Student: The target is a thioesterase from Pseudomonadota: MAGLRIYETAILPEWIDYNGHLRDAYYTLIVSLASDALMDRLHLDAAYRKRTSCTLYTVEMHIHYLDEVKATDTALVGVRIVGADHKRIHAAFEILRAGHTGAAAVAEVMLLHVRQQGETAASVPFPPEVQAAIAQLEAETAGLSAAGPPSRRLELSSAPRSS

The starting antibody Fv, with heavy chain (HC) and light chain (LC) each numbered sequentially, is: VH: QVQLQQSGAELARPGASVKLSCKATGYTFTSSQMQWVKQRPGQGMEWIGAIIPANDITRYTQKFKGKATLTADKSSSTAFMQLRSLASEDSAVYYCARQNFNRFYVSLDYWGQGTTLTVSS VL: QAVVTQESALTTSPGETVTLTCRSSTGIPIANLTVNWVQEKPDHLFTGLIGGISNRVPGVPARFSGSLIGDKAALTITGAQTEDEAIYFCALLFDDHWVFGGGTKLTVL

Co-folded model of the target and the binder:
């Protein structure tokens, strides 16, 4: 696993398509749920959100689907902090199936710290405790390799682009 | 308070069948999986198989395919294991155990009290 | 067929720290499995202790912790108590099935 284990889940019946495989949308749900686990580890939990009205928004996600996940599998999710600044986290996630060495999916997300007030939201800096937690996790996951292909523009392999 | 209540001790003859039960209370039965485990003195613990009550998907260790049949009744929140063609080596204590999702992790958190099966000629 | 290996027995004293280990016979790294620890007390009383390698099941005392150490899973009891005398099983999830270790009998003298 190319990251810190942050989340595990059985594959829920409603996540399975008619072929008996995890539907593509639910890989992204698993990443989203793993992001909730990351928030808890970074002290951005439910109490924090209630106290401060602050949360993380997913601004961008890139995902590669590398292998099938079946109804009997257990998904194991690792996270690596690729980088962070005063209000953003660039995180990389790896979804494994328990007992397999290869990733079933890899994802990168950009997370933005925002304060919500009524119908508006604005980006705000992380408080010092959260900044320290992010820095510690980044250090703990430093030197871990990416588990899959880097994000890039989609294109047909070996085919010319339309003119 | 999660509780797994197993059926009482069974005495059976070789060649017979028995159906053991595991009634779940204190949680949503269809939100988890039920595991079945065999324990014999000096043999440790053997995983038999599991059922997902929400969709009745089962899985078994190769050793127990054809020996064990797992079912679930959603209306009574009860899991069952039928053992067929009983032999002396089937004498053991059988447990059900819940595989649950605890927010961010998978756990075998609650276990039944066990059902003793004795197979004697 | 996967084999999960644990110490057969360990002895400790009240207040001491003791670590139980669990390893797989397969070439699959322990970090690519999920690990559970289960306690058996007398009269077949089974209680889940640790799930997801390091997460205490709610209600489990804080002296129990789970981790990975090299190629092994570990259960550490920090400040063992006499009531911790029990058999401890690790369970590893392979693909779609669990494999249990042989159990470690912990004696607290």
């Amino acid at each position: 696993m190319a990251g810190l284990r942050i989340y595990e889940t059985a594959i829920l019946p409603e996540w399975i398509d008619y072929n008996g495989h995890l539907r593509d949308a639910y890989y992204t749900l698993i990443v989203s749920l793993a992001s909730d686990a990351l928030m808890d580890r970074l002290h951005l939990d439910a109490a924090y959100r209630k106290r401060t009205s602050c949360t993380l928004y997913t601004v961008e996600m890139h995902i590669h689907y590398l292998d099938e996940v079946k109804a009997t599998d257990t998904a194991l999710v690792g996270v690596r902090i690729v980088g962070a600044d005063h209000k953003r986290i660039h995180a990389a996630f790896e979804i494994l199936r328990a007992g397999h060495t290869g990733a079933a999916a890899v994802a990168e997300v950009m997370l933005l710290h925002v304060r919500q007030q009524g119908e508006t939201a604005a980006s705000v800096p992380f408080p010092p405790e959260v900044q320290a937690a992010i820095a510690q996790l980044e250090a703990e996951t430093a030197g871990l390799s990416a588990a899959g292909p880097p994000s890039r523009r989609l294109e047909l392999s070996s085919a010319p682009r339309s003119s | 308070q999660v509780q797994l209540q197993q059926s009482g001790a069974e005495l059976a003859r070789p060649g017979a069948s028995v159906k053991l039960s595991c009634k779940a209370t204190g949680y949503t039965f269809t939100s988890s999986q039920m595991q079945w485990v065999k324990q014999r003195p000096g043999q440790g613990m053997e995983w038999i198989g599991a059922i997902i009550p929400a969709n009745d998907i089962t899985r078994y260790t190769q050793k127990f395919k054809g020996k064990a049949t797992l079912t679930a009744d959603k209306s009574s929140s009860t899991a069952f294991m039928q053992l067929r063609s009983l032999a002396s080596e089937d004498s053991a204590v059988y447990y059900c155990a819940r595989q649950n999702f605890n927010r961010f992790y998978v756990s075998l958190d609650y276990w039944g009290q066990g059902t003793t099966l004795t197979v004697s000629s | 067929q996967a084999v999960v290996t644990q110490e057969s027995a360990l002895t400790t004293s009240p207040g001491e720290t003791v670590t139980l280990t669990c390893r797989s016979s397969t070439g699959i790294p322990i970090a690519n499995l999920t690990v559970n620890w289960v306690q058996e007390k007398p009269d077949h009383l089974f209680t889940g202790l640790i799930g997801g390698i390091s997460n205490r099941v709610p209600g489990v005392p804080a002296r129990f912790s789970g981790s990975l150490i090299g190629d092994k899973a570990a259960l550490t009891i920090t400040g063992a108590q006499t009531e911790d005398e029990a058999i401890y099983f690790c369970a590893l999830l392979f693909d779609d099935h669990w494999v249990f270790g042989g159990g470690t009998k912990l004696t607290v003298l």

All structures and binding effects here are computed, not measured.

If F to Y at HC position 104 and D to S at LC position 95 were the only edits, would binding stay the same?

Tutor: Yes, predicted binding is about the same, so neither is kept. In CDR-H3, Y104 still lies against target Y7, D36, A37 and D40, adding a hydrogen bond to D40. In CDR-L3, S95 removes a negative charge near target D73 but loses a hydrogen bond to H100. Gains and losses may cancel.

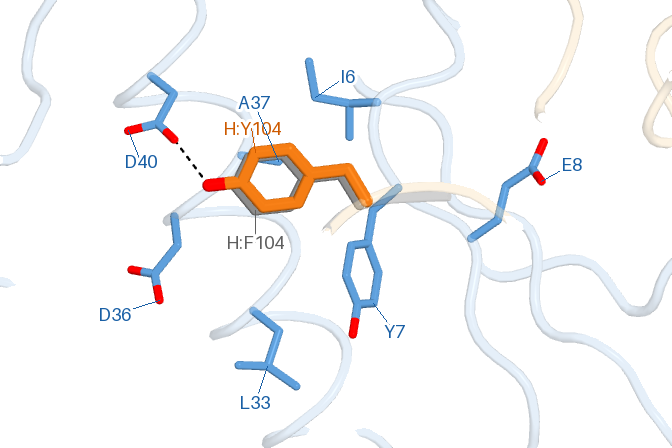
F to Y at HC position 104 near target Y7, D36 and D40, with the old side chain gray, the new orange and the target blue. Dashes in these pictures mark polar contacts in a single prediction; the text follows the consensus of the predictions, so the two can differ.

Student: What do R to I at HC position 59 and I to Y at LC position 28 do to binding?

Tutor: They greatly weaken predicted binding. In the parent sequence, R59 of CDR-H2 touches target T72, and I28 of CDR-L1 touches G99. The variant cannot be placed reliably, and either edit could be responsible.

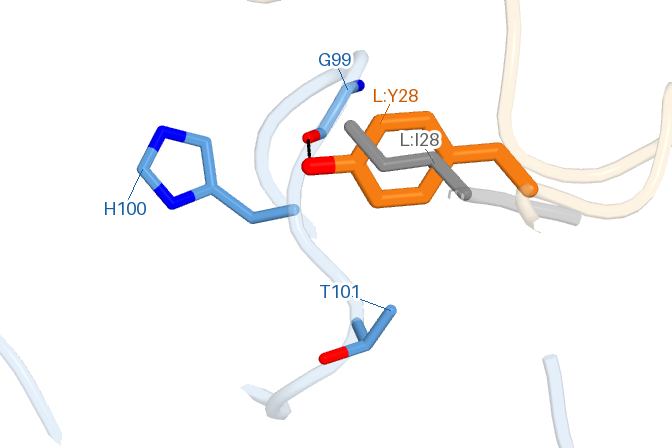
I to Y at LC position 28, with target G99, H100 and T101.

Student: Would ordering V to A at HC position 106 give me a better binder?

Tutor: No, a much worse one is predicted. V106 rests against target E8 and T9, its backbone hydrogen-bonding to E8. With alanine, no dependable pose emerges, suggesting that valine's branched side chain helps seat CDR-H3 on this strand.

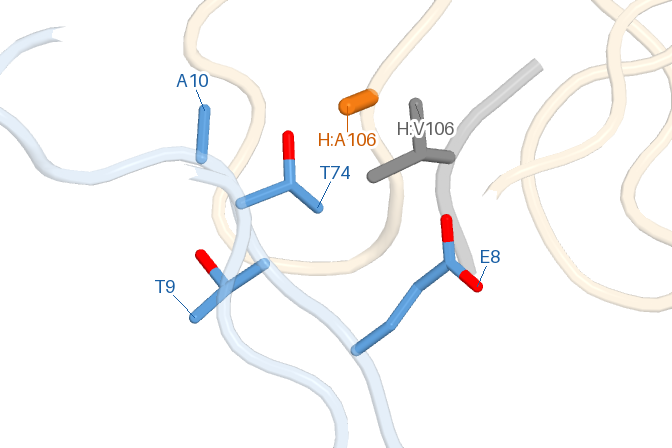
V to A at HC position 106, with target E8, T9 and A10.

Student: Compared with the parent sequence, does A to Y at LC position 31 improve binding?

Tutor: Yes, predicted binding improves, and the edit is kept. A31 offers only a backbone hydrogen bond to target R5. Y31 retains it, hydrogen-bonds to the G3 backbone, and lies against A2, G3, R5 and L96. The ring probably covers surface that alanine cannot reach, outweighing a lost hydrogen bond between LC N32 and target M1.

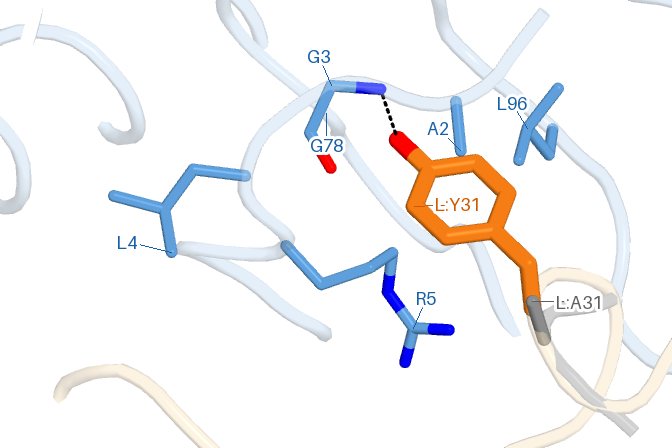
A to Y at LC position 31, with target A2, G3, R5 and L96.

Student: Evaluate the effect of T to V at LC position 34 on affinity.

Tutor: Predicted affinity increases, so this joins the parent sequence. T34, in CDR-L1, hydrogen-bonds to target E8, whereas V34 nestles against E8 and T74. A methyl replaces the hydroxyl at similar size, so nonpolar contact seems worth more here than that bond.

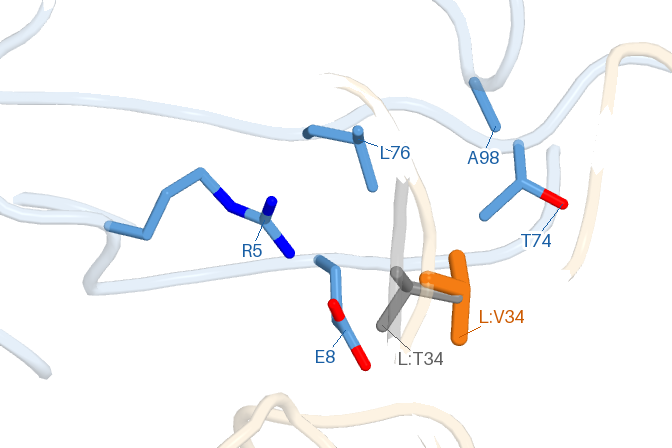
T to V at LC position 34, with target E8, T74 and L76.

Student: Is the variant with F to Y at HC position 104 and V to L at LC position 34 worse than the parent sequence?

Tutor: Yes, it is predicted to be far worse. Y104 again adds its bond to target D40. L34 touches T74 and L76 instead of E8 and T74, and HC Y105 also loses E8. Since Y104 appears in the neutral first round, the longer leucine is the likelier cause, though neither edit is tested alone.

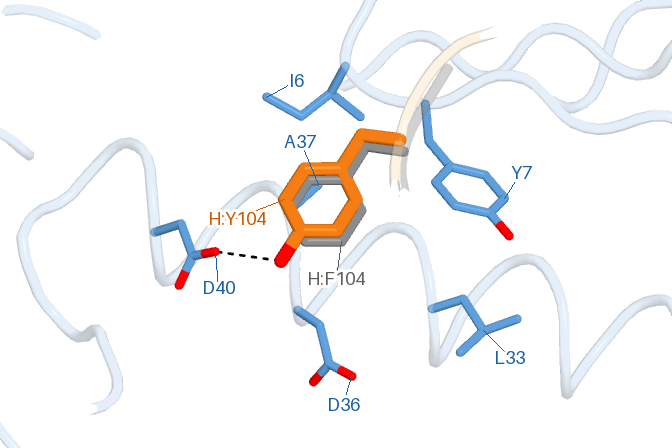
F to Y at HC position 104, with target Y7, D36, A37 and D40.

Student: If I to W at LC position 28 were the only difference, would binding remain the same?

Tutor: No, it would be expected to fall sharply. I28 touches target G99, while W28 also reaches H100 and T101. The added contacts do not explain the drop. A bulky ring may suit this loop poorly, which would also fit the earlier round with tyrosine.

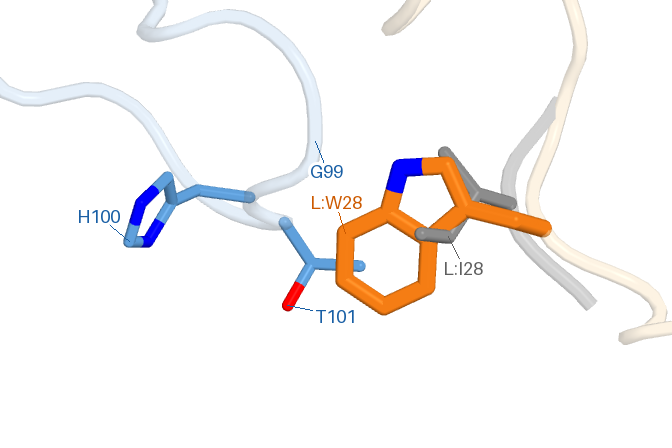
I to W at LC position 28, with target G99, H100 and T101.

Student: What does G to K at LC position 52 do to binding?

Tutor: It weakens modelled binding greatly. In CDR-L2, the G52 backbone hydrogen-bonds to target E8. Lysine touches E8 but loses that bond and forms no salt bridge. CDR-H3 contacts also shift, with HC R103 losing its salt bridge to target D40, so the long side chain may displace the binder.

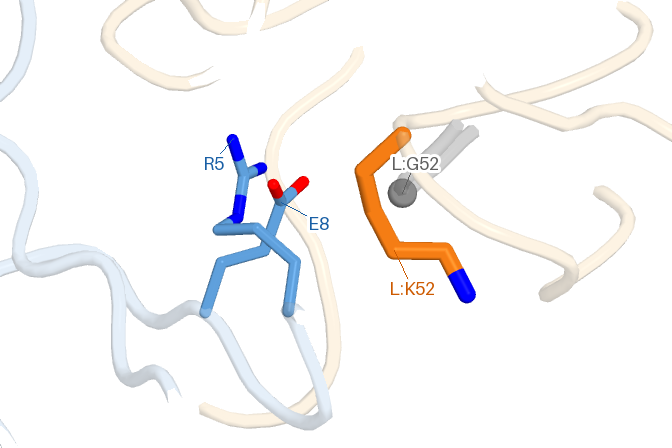
G to K at LC position 52, with target R5 and E8.

Student: Would ordering N to H at LC position 32 with V to Y at LC position 34 give me a better binder?

Tutor: No, the prediction is a far worse binder. N32 hydrogen-bonds to the backbone of target G99 and H100, and V34 sits against E8 and T74. The variant has no trustworthy pose. Crowding by the rings is plausible, but their effects cannot be separated.

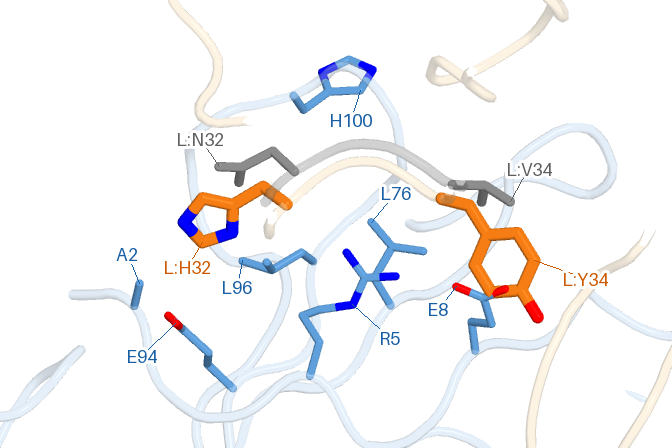
N to H at LC position 32 and V to Y at LC position 34, overlaid on the earlier pose near target E8, L76 and H100.

Student: Does G to S at LC position 52 improve on the parent sequence?

Tutor: No, predicted binding declines steeply. Serine hydrogen-bonds to target E8, but glycine's backbone bond disappears, as does the contact between HC Y105 and E8. With both serine and lysine faring badly, this spot may need glycine's tiny size or backbone flexibility.

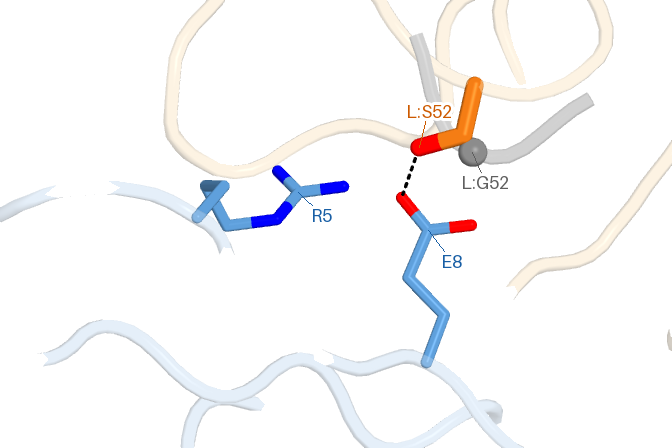
G to S at LC position 52, with target R5 and E8.

Student: Evaluate the effect of F to N at HC position 101 with L to A at LC position 93.

Tutor: Computed affinity increases, and both are carried forward. Like F101, N101 lies against target T9 and A10, but its amide adds hydrogen bonds to T9 and the A10 backbone. A93 gives up leucine's contact with target T74 and only grazes A98, while neighboring LC F94 now meets G99. Either edit, or both, could supply the gain.

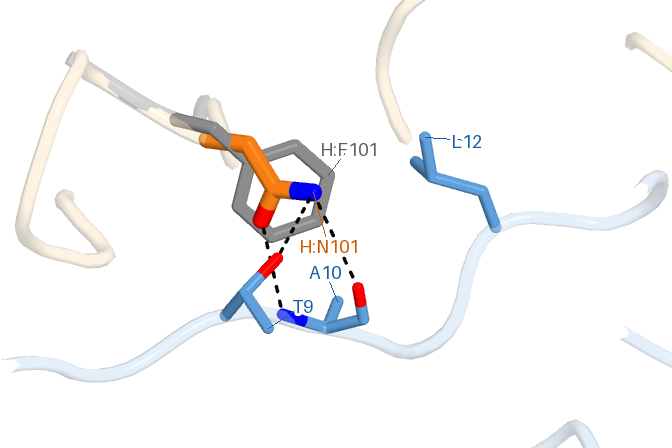
F to N at HC position 101, with target T9, A10 and L12.

Student: Is N to Y at HC position 101 worse than the parent sequence?

Tutor: Yes, it is predicted to be worse. The hydrogen bonds to target T9 and A10 vanish, and tyrosine finds no stable contact. This stretch of strand seems to prefer an amide to a ring.

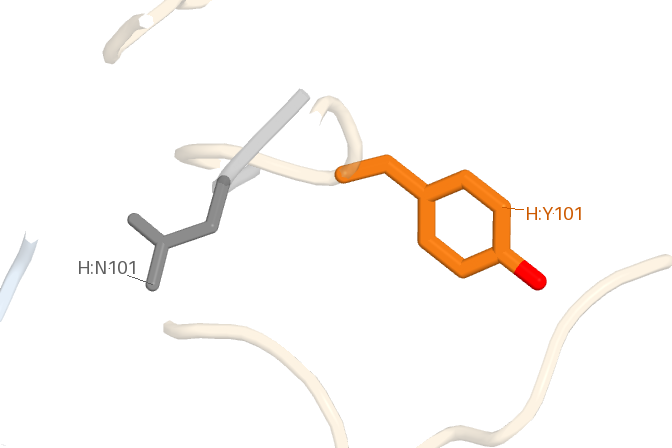
N to Y at HC position 101, with the old binder overlaid on the new pose and no target residue close enough to draw.

Student: If V to K at LC position 34 were the only difference, would binding remain the same?

Tutor: No, modelled binding would drop steeply. V34 rests against target T74, and the lysine variant cannot be placed with confidence. Despite the acidic E8 nearby, a long, charged side chain probably does not fit, consistent with the rounds containing leucine and tyrosine here.

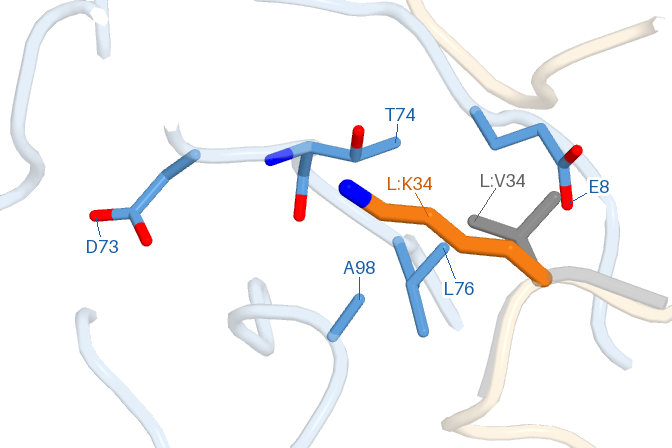
V to K at LC position 34, overlaid on the earlier pose near target E8, T74 and L76.

Student: What does N to Q at HC position 101 do to binding?

Tutor: Nothing notable; predicted binding holds steady, and asparagine stays. Glutamine keeps the hydrogen bonds to target T9 and the A10 backbone, adds one to the E8 backbone, and loses the packing against A10. Either amide appears to serve.

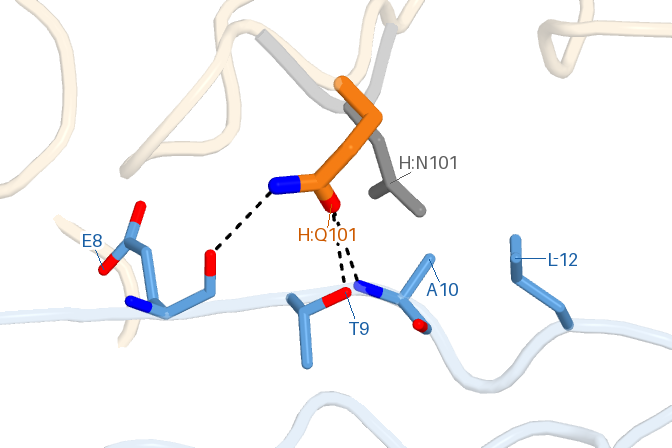
N to Q at HC position 101, with target E8, T9 and A10.

Student: Which design is best overall, and what does this target want?

Tutor: The best, predicted to bind far better than the start, carries A to Y at LC position 31, T to V at LC position 34, L to A at LC position 93 and F to N at HC position 101: VH: QVQLQQSGAELARPGASVKLSCKATGYTFTSSQMQWVKQRPGQGMEWIGAIIPANDITRYTQKFKGKATLTADKSSSTAFMQLRSLASEDSAVYYCARQNNNRFYVSLDYWGQGTTLTVSS VL: QAVVTQESALTTSPGETVTLTCRSSTGIPIYNLVVNWVQEKPDHLFTGLIGGISNRVPGVPARFSGSLIGDKAALTITGAQTEDEAIYFCALAFDDHWVFGGGTKLTVL

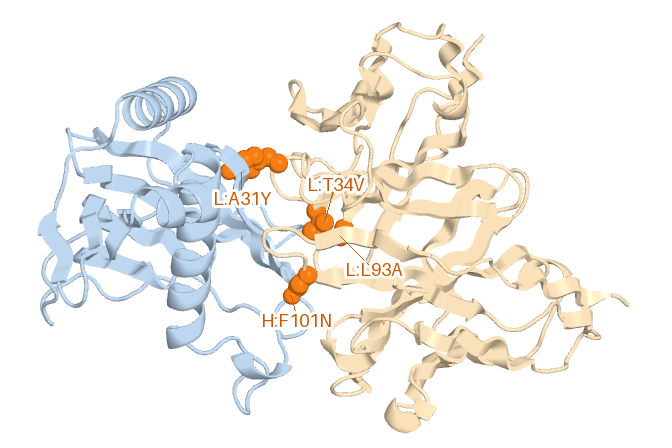
The whole final complex, with the target pale blue, the binder pale orange and the changed side chains as orange spheres.

Tutor: The predictions favor a binder that grips the target strand from R5 to A10. On the HC, that means an amide at 101, valine at 106, and an aromatic ring at 104 against target Y7 and the D36 to D40 helix. HC R103 pairs with D40, though it is never varied.

On the LC, they favor tyrosine at 31 over the target's N-terminal segment, compact valine at 34 beside target T74, glycine at 52 near E8, and isoleucine at 28 against G99. They disfavor large rings at LC 28, longer side chains at LC 34, serine or lysine at LC 52, tyrosine at HC 101 and alanine at HC 106. Extra contacts alone do not ensure better predicted binding.